Mutating an antibody Fv against a DUF86 domain-containing protein from Saprospirales

Target sequence: MDNKIKQSLFDIENSIETVGEFMKEVNSFDEYLKHKMLRRAIEREIEIIGEAMNRILRVYPDIKIPDARKIIATRNKIIHGYDEVDDVVIYVIATKHLKDLRDSISKL

Starting Fv, numbered sequentially along each chain: VH: EVQLVESGGGLVQPGGSLRLSCAASGFTFSNYYMHWVRQAPGKGLEWVAVVYPRSGKTNYADSVKGRFTISADTSKNTAYLQMNSLRAEDTAVYYCSRLNFDLDSSLDYWGQGTLVTVSS VL: DIQMTQSPSSLSASVGDRVTITCRASQDISFGLAWYQQKPGKAPKLLIYSADTLQSGVPSRFSGSRSGTDFTLTISSLQPEDFATYYCQQADLFDNSLTFGQGTKVEIK

This is the structural model for those sequences.
Amino acid sequence: MDNKIKQSLFDIENSIETVGEFMKEVNSFDEYLKHKMLRRAIEREIEIIGEAMNRILRVYPDIKIPDARKIIATRNKIIHGYDEVDDVVIYVIATKHLKDLRDSISKL
Amino acid sequence: EVQLVESGGGLVQPGGSLRLSCAASGFTFSNYYMHWVRQAPGKGLEWVAVVYPRSGKTNYADSVKGRFTISADTSKNTAYLQMNSLRAEDTAVYYCSRLNFDLDSSLDYWGQGTLVTVSS
Amino acid sequence: DIQMTQSPSSLSASVGDRVTITCRASQDISFGLAWYQQKPGKAPKLLIYSADTLQSGVPSRFSGSRSGTDFTLTISSLQPEDFATYYCQQADLFDNSLTFGQGTKVEIK
């Protein structure tokens, strides 16, 4: 049981670190919009995080992880609704919410 | 530098229509959510509508839904608010503002407002 | 949806006073809270974003804080130019709606 959640937590931490690496030279939303390959890479990493979050919530439905539902909702929109995810939602998750997520999972 | 200039306000009878414009300059217009926020005389700020010029996606406050239409013309760097079926309670100063995602989705620049008066 | 309850609706204060204004969100918000100052006949001006970060050019006597869904704007020593109405504001990530508090008018005593 803890091995299932440990791998999912590792996937989240790894993807958060990858997002940080990809975004290190992006200083604004305007700059983010110029780089289509970057935007697709960040979407993929957020999808990975959302799937890992889903696996954790299936094991521990009541676990307290800030913004978990927002990240999962975003992943679901990426997979199922091609024109429903604004670039801004991805940018905000990547630049604001992943920091809080990392802090929260480190306390588990 | 960044400037937002509203226009198109005026006196209109109940049930009438009016179109507001928000001319933007000094930034990449298509990249910013554009909002209309109104303020009735002596009252607080009320959010009205939003458009994302890049995608054309919109949303509205319940109080104006079905009567107001927000739009954007990226070739003119201008947002519009088409107001139909106007009521006395729509009387307000209408501001346009830009939402800045790098300032945590705050409204960092505002126009000076345009007055809409709905009166018999 | 999300309600922003701002208090007090008005207050009277003297130059030099410490002033505290609060906003309470009815649930968690997508972003940090923004605070705006509006003087009569003028458009609102951004003071604070992310609940506690001062916008460029805003005097250091202004500060913001957060405790859960409770947010506070503080003016440590009120100045003559601070007599104005103050609004809090939240934004929703997915539907892009905004909600303002009803405002707090700060008047000279």

All structures and binding effects described here were predicted from computer models of the interface, not measured.

1. The first variant combined heavy-chain N31Q and Y32S in CDR-H1 with light-chain S50A in CDR-L2. N31 and Y32 both hydrogen-bonded to target D30, N31 also lay against target L33, and S50 only grazed target K96. Predicted affinity was lower than for the starting design, which stayed the current lead. The variant could not be placed reliably on the target, so the cause remained unclear.

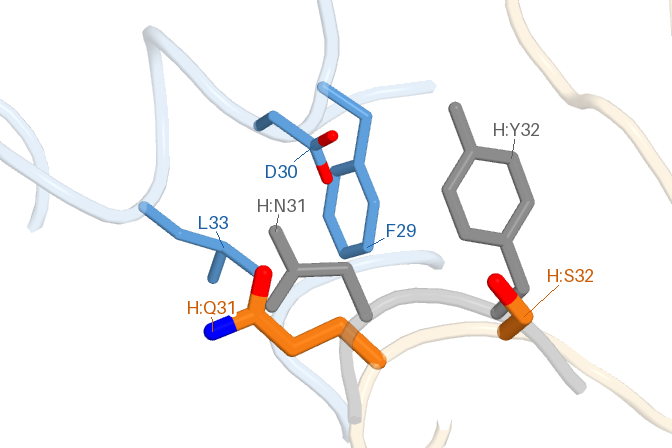
Heavy-chain N31Q and Y32S near target F29, D30 and L33, with old side chains in gray, new ones in orange and target residues in blue. Each close-up shows one of several predicted models, with close polar atoms joined by dashes; the description keeps to bonds found in a majority of the models.

2. Heavy-chain F101M in CDR-H3 was paired with light-chain F94K in CDR-L3. F101 rested on target F29 and V88, and F94 on target K70 and V89. Predicted affinity fell sharply, and no dependable binding mode emerged. Removing both rings probably cost hydrophobic packing, and the new lysine may have been unwelcome beside target K70.

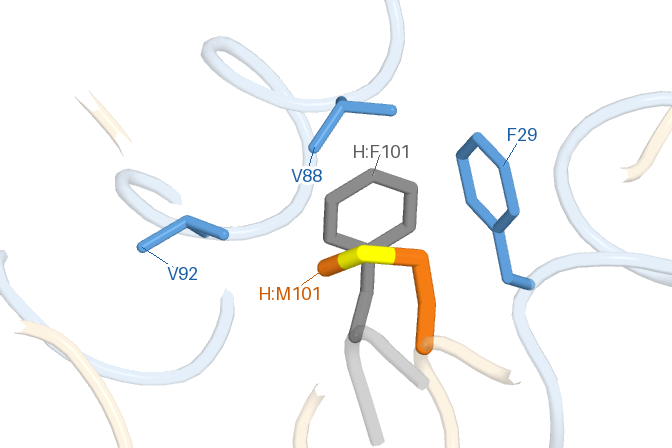
Heavy-chain F101M with target F29, V88 and V92.

3. Light-chain L93V and S97T both lay in CDR-L3, where L93 touched target V89 and V92 and S97 made no lasting contact. The variant ranked about level with the current lead and was not kept. V93 reached only V92, and T97 stayed off the target. New contacts elsewhere, including a salt bridge from light-chain D92 to target K70, may have offset the shorter side chain.

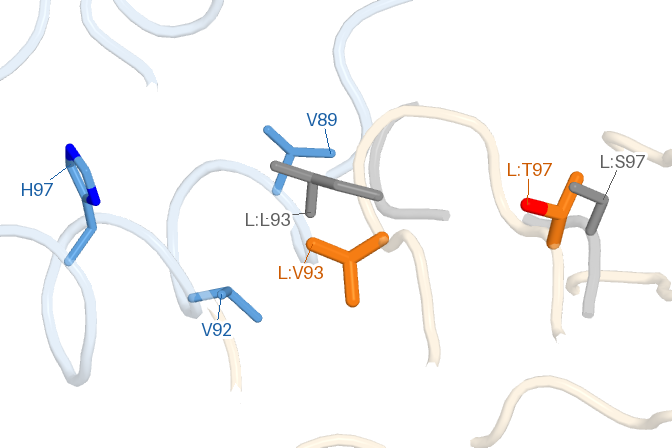
Light-chain L93V and S97T with target V89, V92 and H97.

4. Heavy-chain T28K altered a CDR-H1 residue that just brushed target D30. Predicted affinity was essentially unchanged, and the threonine was retained. The lysine found no steady partner, which suggested that a positive charge merely near an aspartate added little at this edge of the interface.

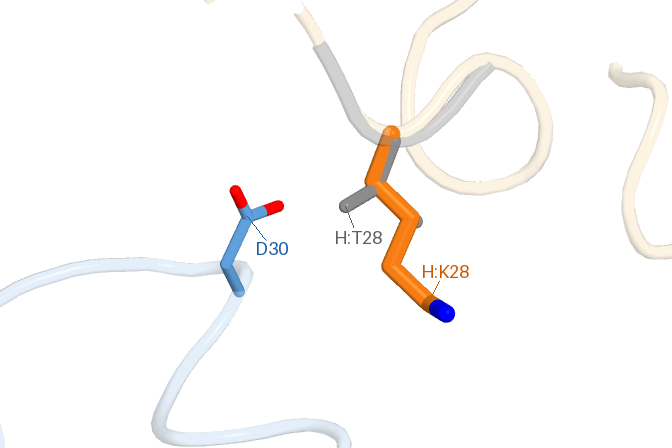
Heavy-chain T28K and target D30.

5. Heavy-chain Y32H came with light-chain L93N and F94G. Y32 hydrogen-bonded to target D30, while L93 and F94 together covered target V89, V92 and the side chain of K70. These mutations were expected to reduce affinity greatly, and the model settled on no convincing complex. Stripping the hydrophobic side chains from CDR-L3 was a plausible cause, though the histidine could have contributed.

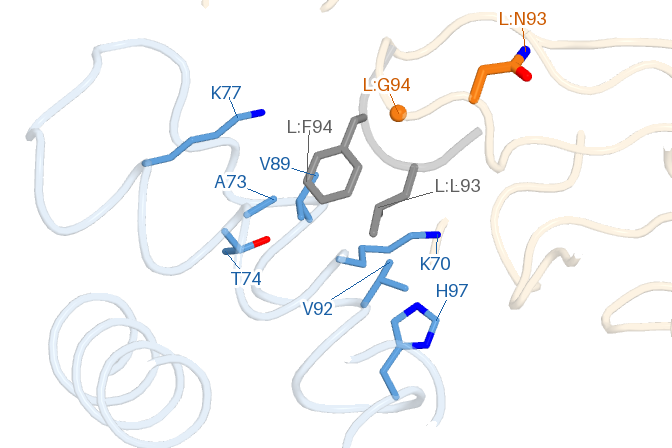
Light-chain F94G and L93N facing target K70, V89, V92 and H97.

6. The heavy chain received Y52E in CDR-H2 and D102A in CDR-H3. Y52 lightly touched target F29 and L33, whereas D102 sat against target S28 and hydrogen-bonded to the F29 backbone and to Y91. The variant ranked far worse, and its position on the target was uncertain. Alanine could not have made those side-chain hydrogen bonds, and the glutamate may have been a poor match for a surface bearing both hydrophobic and acidic residues.

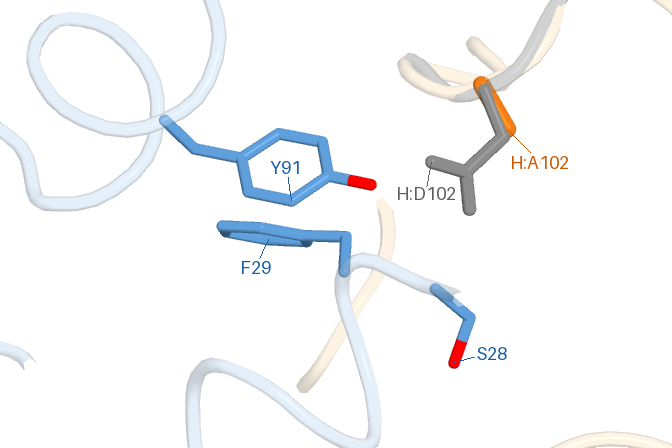
Heavy-chain D102A, laid onto the earlier design's pose, with target S28, F29 and Y91.

7. Heavy-chain K57N in CDR-H2 was combined with light-chain S30D in CDR-L1 and S50D in CDR-L2. K57 formed a salt bridge with target D86; S30 skimmed target K70 and H97, and S50 skimmed K96. Predicted affinity held about steady, so the starting design remained the current lead. N57 scarcely reached D86, but light-chain D30 and D50 paired with target K70 and K96, respectively. Gains and losses may have cancelled, and exposed salt bridges are often worth little in water.

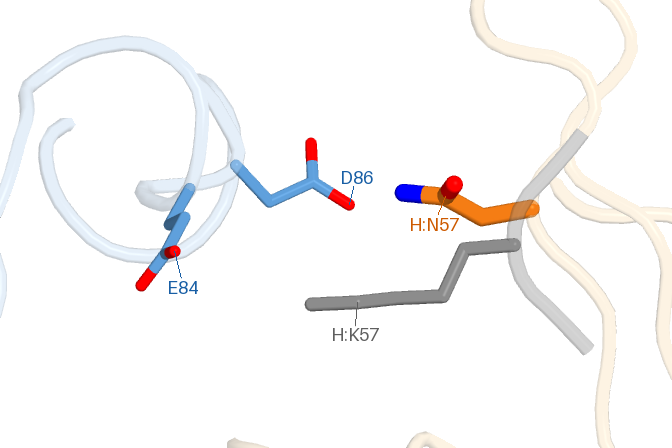
Heavy-chain K57N beside target E84 and D86.

8. This variant carried heavy-chain Y32Q, D102E and D104W. Y32 hydrogen-bonded to target D30, D102 bonded to the target's F29 backbone and Y91, and D104, also in CDR-H3, had only glancing contact with target K96. Predicted affinity rose, and the variant became the current lead. The Fv shifted on the target and Q32 disengaged, while E102 preserved both hydrogen bonds and added one from its backbone to K96. W104 lay against target K96 and H97, and heavy-chain F101 now reached target Y91 and V92 as well. Broader CDR-H3 packing along this helix probably helped, although no single mutation could be credited.

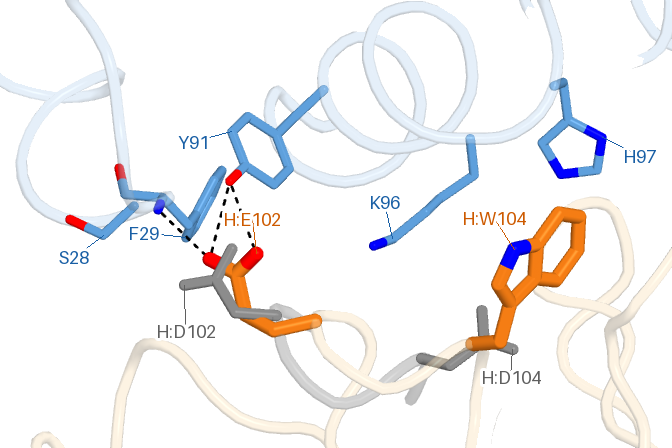
Heavy-chain D102E and D104W with target S28, F29, Y91, K96 and H97.

9. Light-chain D28Y replaced a CDR-L1 aspartate that sat close to the like charge of target D100. The variant ranked worse than the current lead and was dropped. The tyrosine made no stable contact in this model. Light-chain S30 traded its hydrogen bond to target D100 for one to D67, heavy-chain W104 left target H97, and light-chain F94 left target V89. These losses apparently outweighed any relief of repulsion.

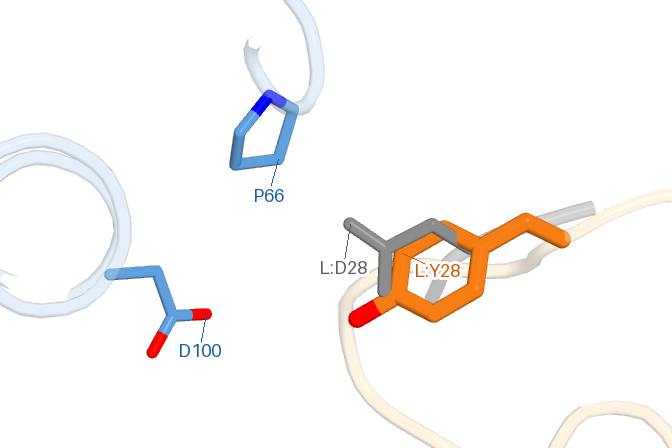
Light-chain D28Y near target P66 and D100.

10. Heavy-chain S106P changed a CDR-H3 residue that had no persistent contact with the target. It was expected to enhance affinity and was carried into the current lead. The proline stayed off the target too, so contacts did not explain the gain. Because proline restricts the backbone, it may have steadied the loop bearing F101, E102 and W104.

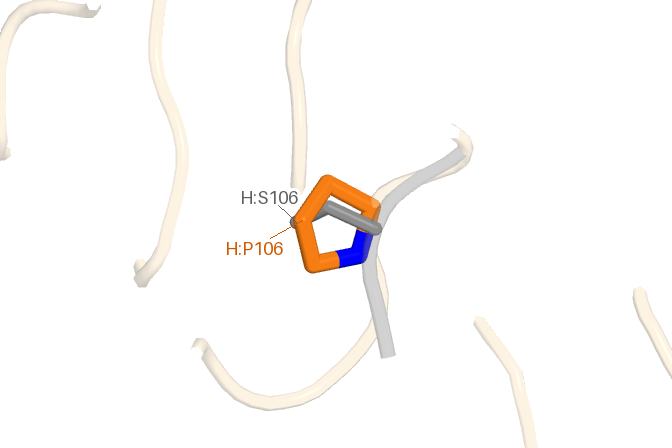
Heavy-chain S106P, with no target residue close enough to be drawn.

11. Heavy-chain N31L and F101Y were tested with light-chain S30V. N31 touched target F29 and hydrogen-bonded to target D30, F101 nestled among target F29, V88, Y91 and V92, and S30 hydrogen-bonded to target D100. Predicted affinity was much lower. The Fv bound in a different orientation, with L31 touching only F29, Y101 lying on V88, V89 and V92, and V30 meeting target K70 and A73. Neither leucine nor valine could supply the former hydrogen bond, and the tyrosine's hydroxyl may have fitted the F101 site poorly.

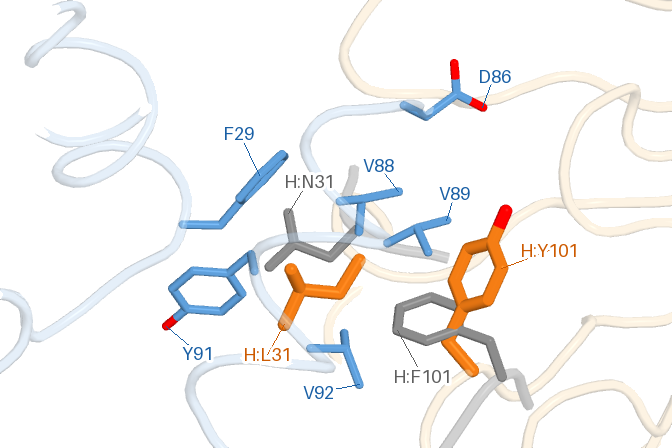
Heavy-chain F101Y and N31L, with the old binder laid onto the new pose, near target F29, V88, V89, Y91 and V92.

12. Heavy-chain N31R and W104E accompanied light-chain L93W. N31 engaged target F29 and D30, W104 leaned on target K96 and H97, and L93 touched target V92. The result was a steep fall in predicted affinity. R31 formed a salt bridge with D30, and W93 spread across target D67, K70, V89, I93 and H97. However, E104 touched only K96, and heavy-chain E102 lost its hydrogen bond to target Y91. The new contacts seemingly could not make up for a disturbed CDR-H3.

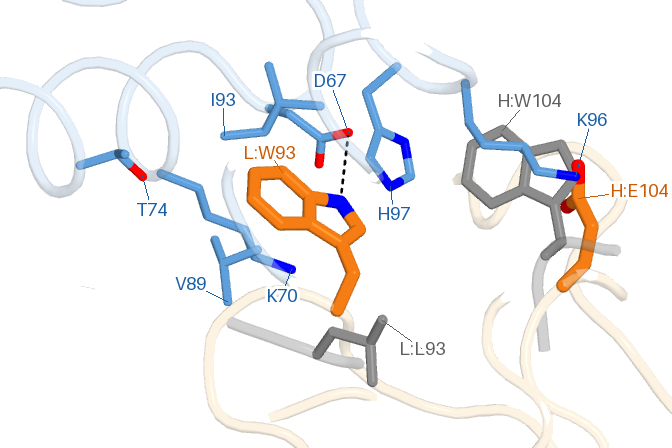
Light-chain L93W and heavy-chain W104E with target D67, K70, V89, I93, K96 and H97.

13. Heavy-chain F101M and W104Y changed both CDR-H3 aromatics, which contacted target F29, V88, Y91 and V92 and target K96 and H97, respectively. The variant ranked far below the current lead. M101 no longer reached Y91, and both Y104 and light-chain F94 lost touch with H97. The flexible methionine and smaller ring probably covered the helix less well, though their effects could not be separated.

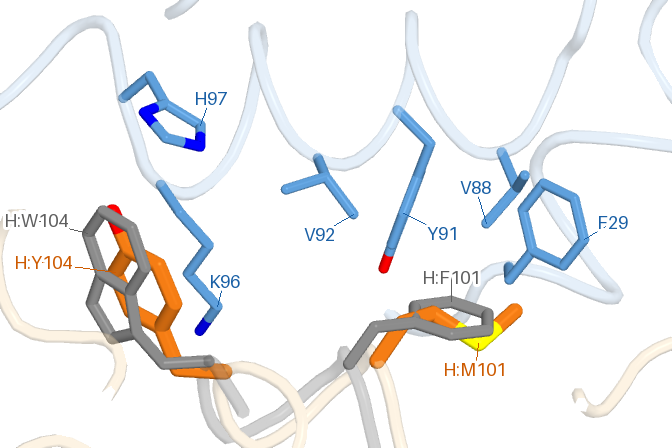
Heavy-chain F101M and W104Y with target F29, V88, Y91, V92, K96 and H97.

14. Light-chain S30I, on its own, replaced the serine that hydrogen-bonded to target D100. Predicted affinity dropped markedly. Like the earlier valine, the isoleucine lay against target K70 and A73. The Fv shifted, heavy-chain F101 came away from target F29 and Y91, and heavy-chain E102 lost its bond to Y91. Since aspartate had been tolerated here in the starting design, the position seemed to suit a small polar residue, with branched hydrophobic ones drawing the Fv out of register.

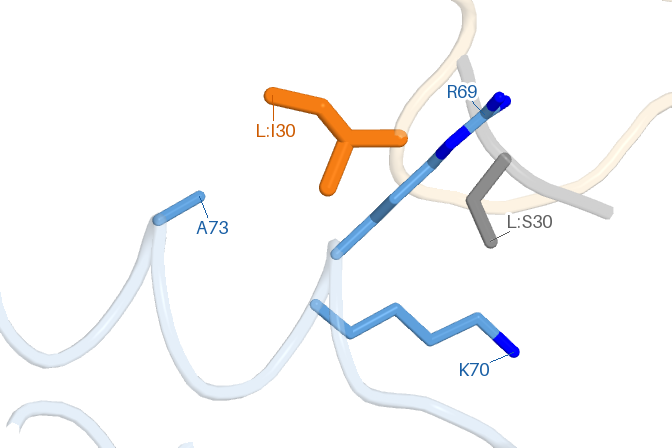
Light-chain S30I, with the old binder laid onto the new pose, beside target R69, K70 and A73.

15. Heavy-chain S105N in CDR-H3 was joined by light-chain D28Y. S105 had no regular target partner, and D28 still lay near the negative charge of target D100. Predicted affinity was higher, making this the current lead. N105 stayed clear of the target, while Y28 now rested on target P66 and hydrogen-bonded to D100. Turning a repulsion into a hydrogen bond was a plausible benefit, but D28Y alone had ranked worse in variant 9. Its value may have depended on heavy-chain N105 or P106, or N105 may itself have supplied the gain.

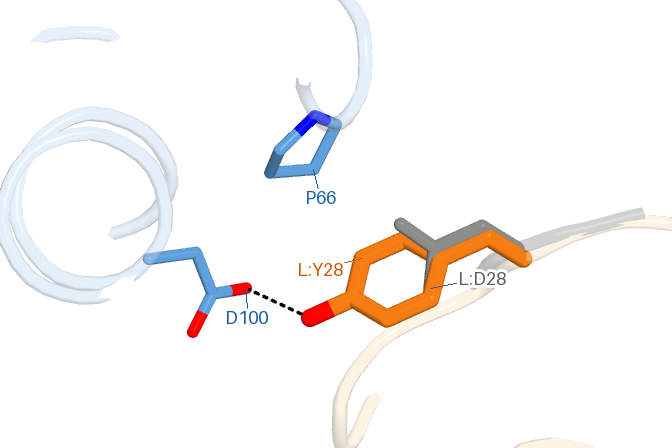
Light-chain D28Y with target P66 and D100.

16. Heavy-chain W104D restored the original aspartate, alongside light-chain L93V. W104 lay on target K96 and H97, and L93 on target V92. The pair was expected to reduce affinity and was not adopted. D104 formed a salt bridge with K96 but missed H97, V93 still touched V92, and light-chain S30 lost its bond to target D100. As L93V had been part of a neutral variant earlier, losing the tryptophan was the likelier cause.

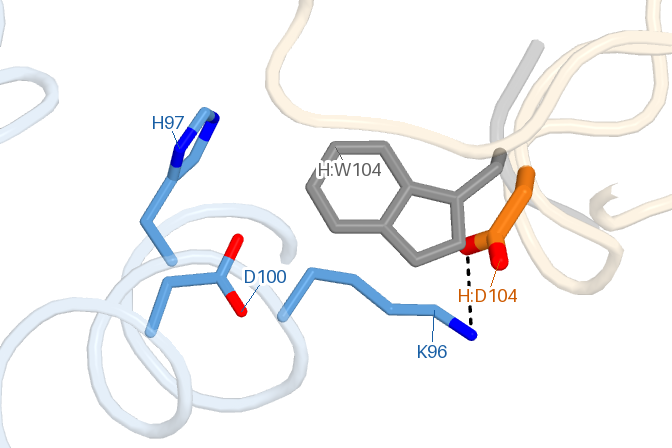
Heavy-chain W104D with target K96, H97 and D100.

Variant 15 was the best design overall. It carried heavy-chain Y32Q, D102E, D104W, S105N and S106P with light-chain D28Y, and its predicted affinity was far higher than that of the start, with a confidently modelled interface.

Final sequence: VH: EVQLVESGGGLVQPGGSLRLSCAASGFTFSNQYMHWVRQAPGKGLEWVAVVYPRSGKTNYADSVKGRFTISADTSKNTAYLQMNSLRAEDTAVYYCSRLNFELWNPLDYWGQGTLVTVSS VL: DIQMTQSPSSLSASVGDRVTITCRASQYISFGLAWYQQKPGKAPKLLIYSADTLQSGVPSRFSGSRSGTDFTLTISSLQPEDFATYYCQQADLFDNSLTFGQGTKVEIK

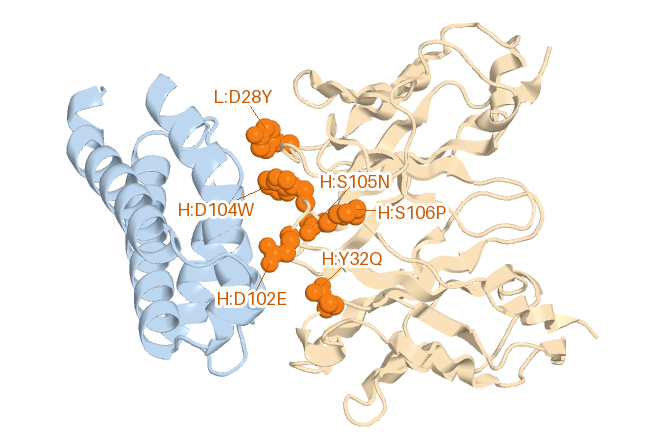
The final complex, with the target in pale blue, the binder in pale orange and side chains that differ from the start as orange spheres.

For this target, the predictions favored large hydrophobic side chains along the helical surface from V88 to H97 and neighboring F29. Heavy-chain F101 covered target F29, V88, Y91 and V92, and heavy-chain W104 covered K96 and H97. Light-chain F94 lay on target K70, V89, I93 and H97, with leucine or valine at light-chain 93 meeting V92. Every variant that replaced F101, W104 or F94 ranked worse, though each also carried other mutations.

Around this core, the models favored well-placed polar groups: heavy-chain E102 for the target's F29 backbone and Y91, heavy-chain N31 for target D30, and light-chain S30 and, in the final background, Y28 for target D100. Behind the contacts, proline was preferred at heavy-chain 106. Salt bridges from heavy-chain K57 to target D86 and light-chain D92 to target K70 completed the rim, although rearranging peripheral charges brought no predicted gain. The predictions argued against branched hydrophobic residues at light-chain 30, against trading the core aromatics for smaller or charged side chains, and against new contacts that came at the expense of CDR-H3's hold on target Y91 and H97.